# Side-chain changes in a nanobody against a DUF1080 protein

The target is a DUF1080 domain-containing protein from unclassified Caudoviricetes.

Target sequence: MKTIILALSLLLPLPALAGWKADVNDATVYSMNGPDSTGWSGGMSVQIDGLFTIAAFPPGWAKGDTTTKGRGKATIRVNGQAVRFNVTGHADGSIYLQAATYQGRAYIKGQFWNKARVTFINEDGSRVIQSAKGFQQAWATMTKGQGI

Starting nanobody: EVQLLESGGGEVQPGGSLRLSCAASGFTFSSYLMSWYRQAPGKQREWVSTINSDGSPTYAESVKGRFTISRDNAKNTLYLQMSSLRAEDTAVYYCAKPNPDGDDIDVSGNGLFYWGQGTLVTVKP

This is the structural model for those sequences.
Amino acid sequence: MKTIILALSLLLPLPALAGWKADVNDATVYSMNGPDSTGWSGGMSVQIDGLFTIAAFPPGWAKGDTTTKGRGKATIRVNGQAVRFNVTGHADGSIYLQAATYQGRAYIKGQFWNKARVTFINEDGSRVIQSAKGFQQAWATMTKGQGI
Amino acid sequence: EVQLLESGGGEVQPGGSLRLSCAASGFTFSSYLMSWYRQAPGKQREWVSTINSDGSPTYAESVKGRFTISRDNAKNTLYLQMSSLRAEDTAVYYCAKPNPDGDDIDVSGNGLFYWGQGTLVTVKP
């Protein structure tokens, strides 16, 4: 029954998914990861207001009923710092983890801004290493696209 | 309170067919995506097929065209019709439901799916 949080334990992204990109229309920067060896896929995003989200999708997932069916809390170590997340589970099997506090959101953005990699370690010891490649450039593109 | 009870496994000759069932209780079955996984001896559990709440199915490449997933929401039952069975299909087959309802989702890797006990399918050499 194991293996699902950040099921993207892919150490090397597929060639097309090497770094962070801007979505100007949604005022968000994001990085997508393809399926790992268990078939789970997902991604990470930071909105312009700082909200940090990890999304995870089970194998065979197709977008469906996104009604929230479950909630939880998690503490994940992000480059060694404990950060609190709110968890939502949806009927279509997708799961979101969102940094719960302003301080956690600011810390995570700072790590992607200043480090080459950001390591996420769950309570069970499972680990994801996410590249920060392109994060600053994506942020600049996204914010310039909003206008002044 | 979530219960998933698989049945229908057994021994079969190559080229044969079996139908697996999973009786579900303790949740609103029709609202959830449901999946089949399998685990052969000495191997990691692998995804076989998923049926979404709207009835749309997806399949692992290794079983496309041979396996059909379906659900009967009135009976709270998930099915896997297997045909053209091969020796490499020998495994324990598991029914899986995504995470529980309520406020206690465990994201530690053990709490994102509920699993049945499994049913053994053996395809004779």

Every structure here is computed, and every verdict on binding comes from a predicted score rather than a measurement.

## Round 1: G102R and S108D

In the binder's CDR3 loop, G102 forms backbone hydrogen bonds with target K69 and R71, while S108 rests against target D124. With both replaced, the design scores far below the start. No reliable pose emerges; lost glycine flexibility or repulsion between the aspartates could be responsible.

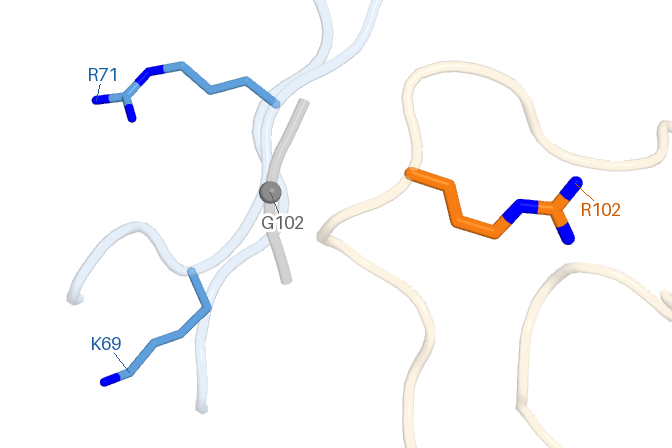
G102R overlaid on the earlier pose near target K69 and R71, with the old side chain gray, the new one orange and target residues blue. Each close-up shows one of several predicted models, with close polar atoms joined by dashes; the discussion ignores those that don't recur across predictions.

## Round 2: I105L

CDR3 residue I105 lies against target G70, R71 and V87 and pairs with the R71 backbone. With leucine, predicted binding is weaker than at the start. The pose is uncertain, but isoleucine's β-branched shape may better suit pairing with a strand.

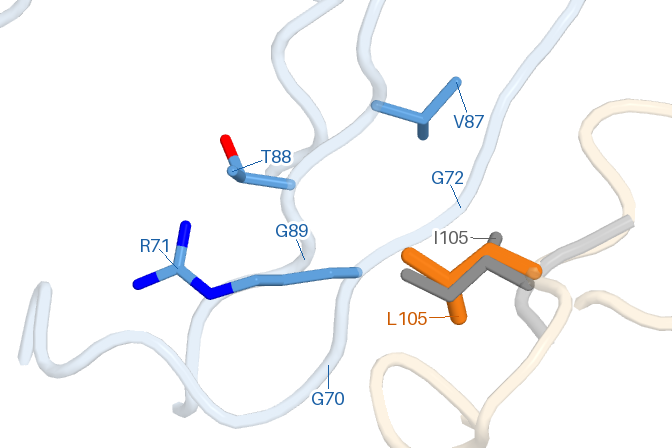
I105L beside target G70, R71 and V87.

## Round 3: L33F

L33, in CDR1, touches target D92 and shares a backbone hydrogen bond with target A91. Phenylalanine is far inferior by the score, so the starting design stays. Without a dependable pose, contacts cannot explain the loss.

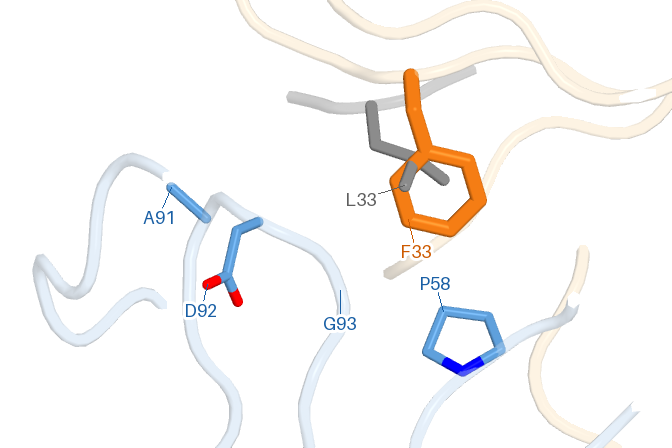
L33F near target P58, A91 and D92.

## Round 4: V107L

V107, in CDR3, meets target V87 and hydrogen-bonds through its backbone to target N122. The variant scores about level with the start and is not kept. Leucine still reaches V87, although the N122 bond and binder S108's contact with target D124 disappear. The hydrophobic contact may be what matters most here.

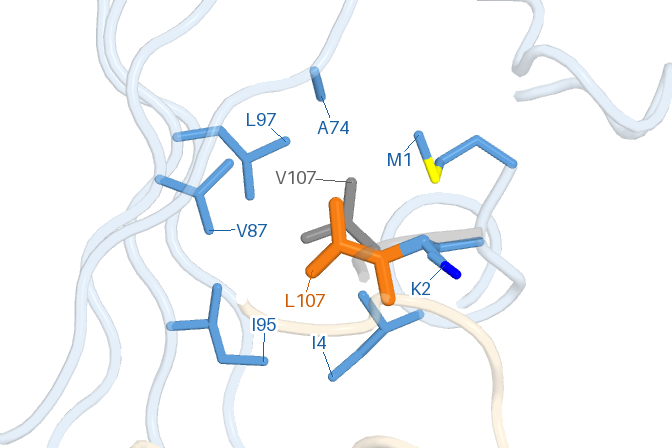
V107L among target V87, I95 and L97.

## Round 5: P100V

CDR3 residue P100 only grazes target K69 and G70. With valine the modelled interface improves, making this the best design so far. V100 forms a backbone hydrogen bond with target G70 and nestles against G89, G93 and I95. Unlike proline, valine has a backbone NH and favors extended conformations, which probably helps the loop fit the target's strands.

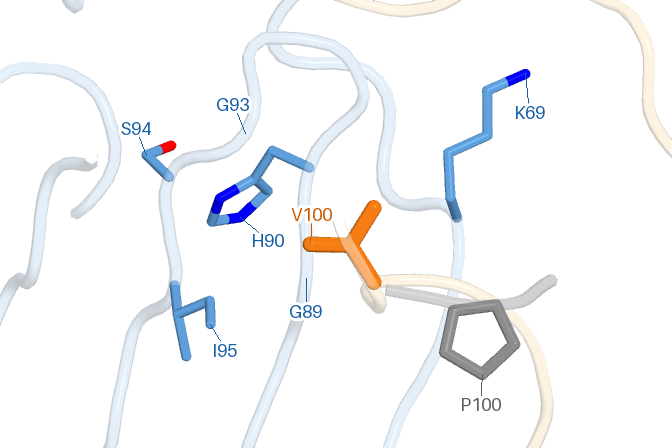
P100V near target G89, G93 and I95, with the old binder overlaid on the new pose.

## Round 6: P98L and F113Y

In CDR3, P98 touches target G93, and F113 leans on target W40. The pair of changes scores above the best design so far, and both are carried forward. L98 spans target W40, P58 and G93, while Y113 keeps the ring contact and adds a hydrogen bond to W40. Fuller coverage of this tryptophan plausibly outweighs contacts lost at binder T50 and V100, though neither change can be credited alone.

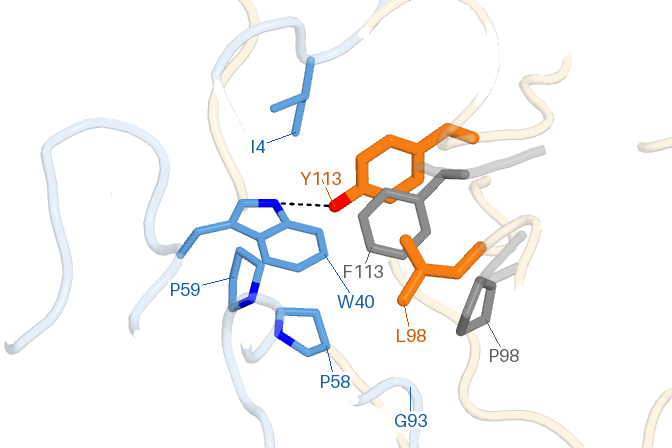
P98L and F113Y around target W40, P58 and G93.

## Round 7: D101Y and D103W

Two CDR3 aspartates become aromatic: D101, which sits against target K69, and D103, which skims target R71 and G72. Predicted binding is much weaker, and the binder cannot be placed with confidence. Acidic side chains may suit this basic stretch better than bulky rings do.

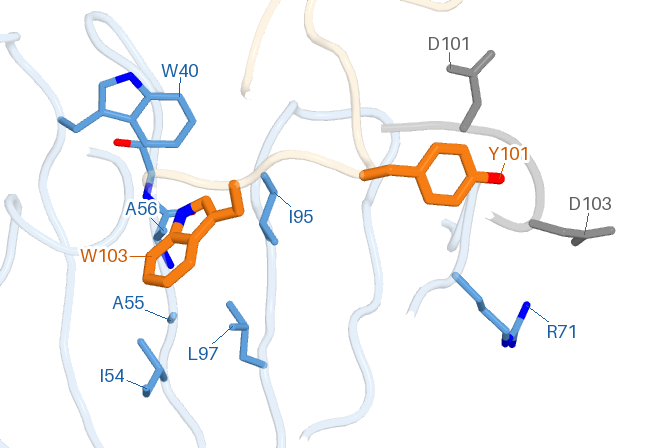
D101Y and D103W overlaid on the earlier pose, with target W40, R71 and I95 among the residues drawn.

## Round 8: G102Y

CDR3's G102, whose backbone bonds to target K69 and R71, now changes alone. The modelled interface deteriorates. Y102 retains only the R71 bond, and binder D101 also loses touch with K69. Together with round 1, this suggests that the loop fits best with no side chain here.

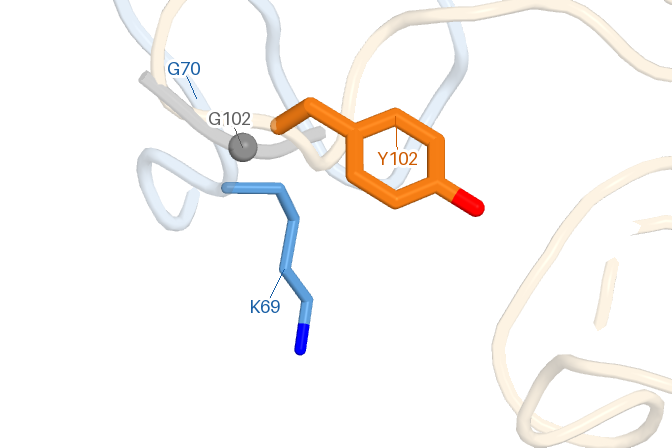
G102Y beside target K69 and G70.

## Round 9: L33F and I105V

CDR1's L33 now only brushes target P58, A91, D92 and G93, while CDR3's I105 still meets target G70, R71 and V87. The variant scores below the best design so far. F33 settles against P58, D92 and G93, and V105 keeps isoleucine's partners. These contacts do not explain the decline, although L33F also lowers the score on its own in round 3.

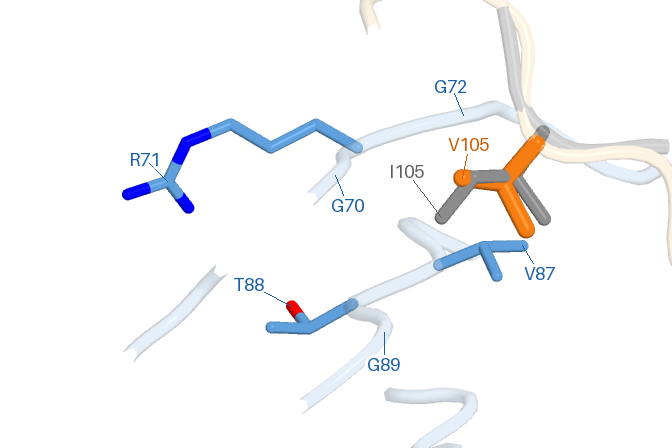
I105V beside target G70, R71 and V87.

## Round 10: G109L

G109, in CDR3, makes a backbone hydrogen bond to target D124. With leucine, predicted binding is much stronger, and the change is kept.

L109 trades that bond for contact with target T38. The binder's framework joins in: Y37 touches T38 and hydrogen-bonds to its backbone, and W47 pairs backbones with target S37. Meanwhile binder W47, T50 and T58 give up interactions with target P59 and G60. The gain likely reflects this wider engagement of the T38 loop as well as the leucine's own contact.

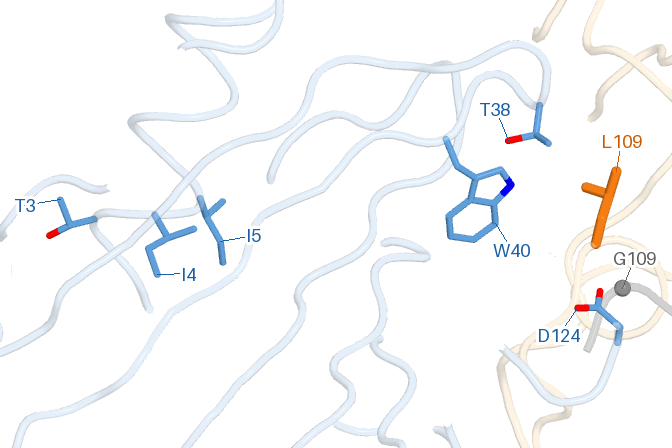
G109L near target T38, W40 and D124.

## Round 11: V100L and Y113F

In CDR3, V100 rests on target G93 and I95, and Y113 both touches and hydrogen-bonds to target W40. The variant scores far below the best design so far. L100 keeps its neighbors and adds target G89 and a backbone bond to G70, but F113 loses the W40 bond. Binder D101 and V107 also part from target K69 and I95, respectively. The missing hydroxyl, the bulkier leucine or both may be responsible.

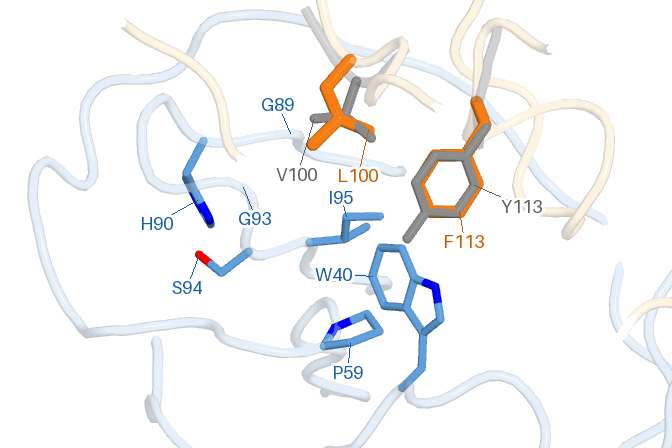
V100L and Y113F with target W40, G89, G93 and I95.

## Round 12: N52W

N52, in CDR2, hydrogen-bonds to the backbone of target G60. With tryptophan the modelled interface deteriorates sharply. The ring reaches target W61 and D92, but the G60 bond goes, along with the framework bonds to target S37 and T38. Accommodating the ring may lever the binder away from that loop.

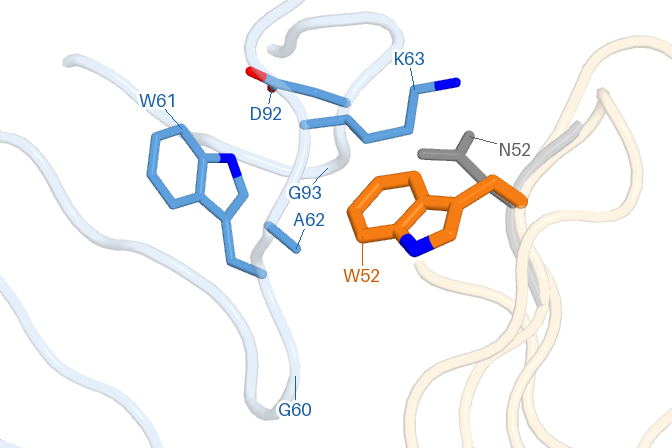
N52W near target G60, W61 and D92, with the old binder overlaid on the new pose.

## Round 13: T50N

CDR2 residue T50 sits against target P59 and G60. By the score, asparagine is far inferior. It stays on P59 and hydrogen-bonds to its backbone but leaves G60, while binder V107 and S108 lose target I95 and D124, respectively. Threonine's compact, partly nonpolar shape may be worth more here than an added polar bond.

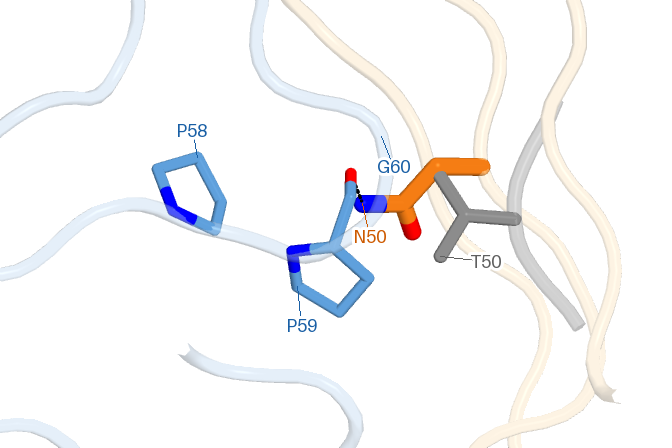
T50N beside target P58, P59 and G60.

## Round 14: D104S and I105V

CDR3 residues D104 and I105 both pair with the backbone of target R71, and I105 also contacts target G70 and V87. Predicted binding is weaker after the two changes. All these interactions persist, so the contacts offer no explanation; less negative charge near R71 or less hydrophobic bulk might matter.

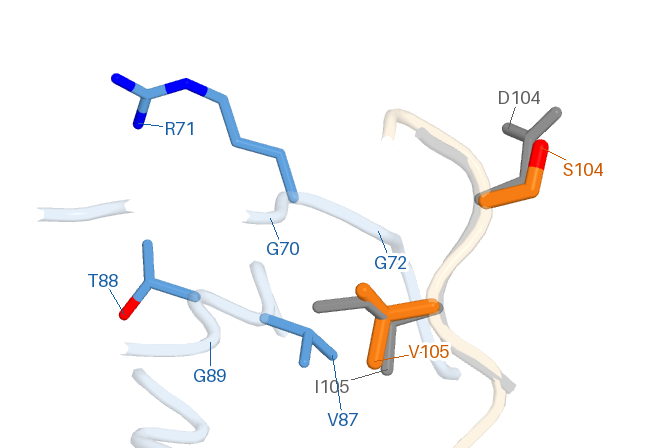
D104S and I105V along target G70, R71 and V87.

## Round 15: V107I and L109R

In CDR3, V107 now lies against target V87, I95 and L97 and bonds to N122, while L109 covers target T38. The variant is inferior by the score to the best design so far.

The pose shifts. I107 meets target A74, V87, L97 and N122, and R109 turns to target I5, with a backbone bond to D124. The framework bonds to target S37 and T38 vanish as contacts with G60 return. This resembles a reversal of round 10, which points to L109R without isolating it.

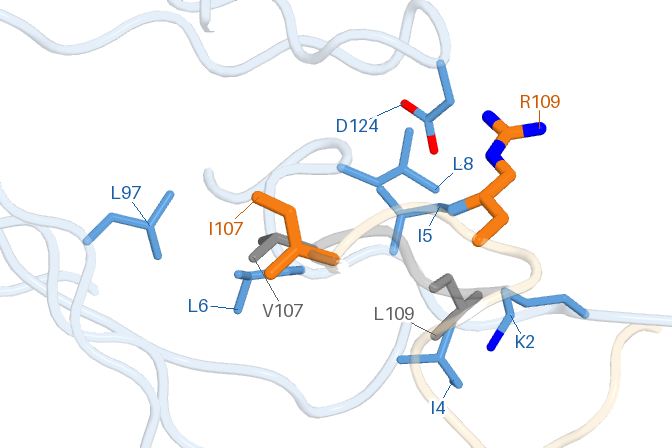
V107I and L109R near target I5, L97 and D124.

## The resulting design

The best design overall comes from round 10 and carries P98L, P100V, G109L and F113Y. It scores far above the start, and its interface is predicted with confidence.

Final nanobody: EVQLLESGGGEVQPGGSLRLSCAASGFTFSSYLMSWYRQAPGKQREWVSTINSDGSPTYAESVKGRFTISRDNAKNTLYLQMSSLRAEDTAVYYCAKLNVDGDDIDVSLNGLYYWGQGTLVTVKP

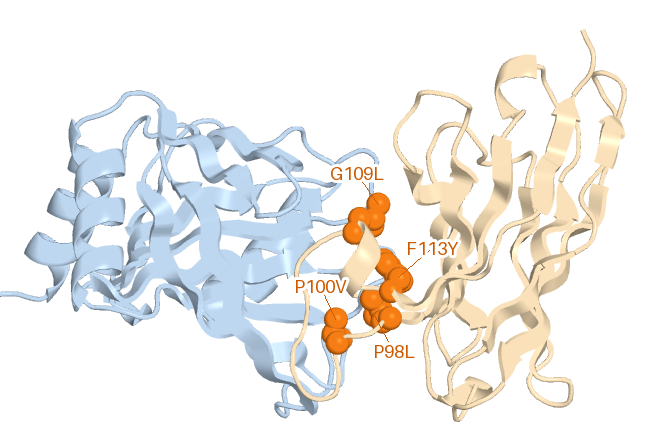
The whole final complex, with the target pale blue, the binder pale orange and side chains that differ from the start as orange spheres.

## What this target wants from a binder

The predictions favor a CDR3 that pairs with the backbone of target R71 through binder positions 102, 104 and 105. Glycine suits 102 and isoleucine suits 105. The neighboring aspartates seem worth keeping, though they are only tested in paired changes.

Aliphatic side chains cover the nearby hydrophobic surface: binder V100 and V107 share target I95, and V107 also reaches V87 and L97. Around target W40, the favored combination is leucine at binder position 98 and a hydrogen-bonding tyrosine at 113. Leucine at 109 brings the largest predicted gain, joining binder Y37 and W47 at target S37 and T38. In CDR2, the compact T50 and N52 suit target P59 and G60.

The predictions disfavor proline at binder position 100, aromatic rings at 33, 52 and 102, and asparagine at 50. Extra local contacts do not ensure a better score, especially when the modelled hold on the target's T38 loop is lost.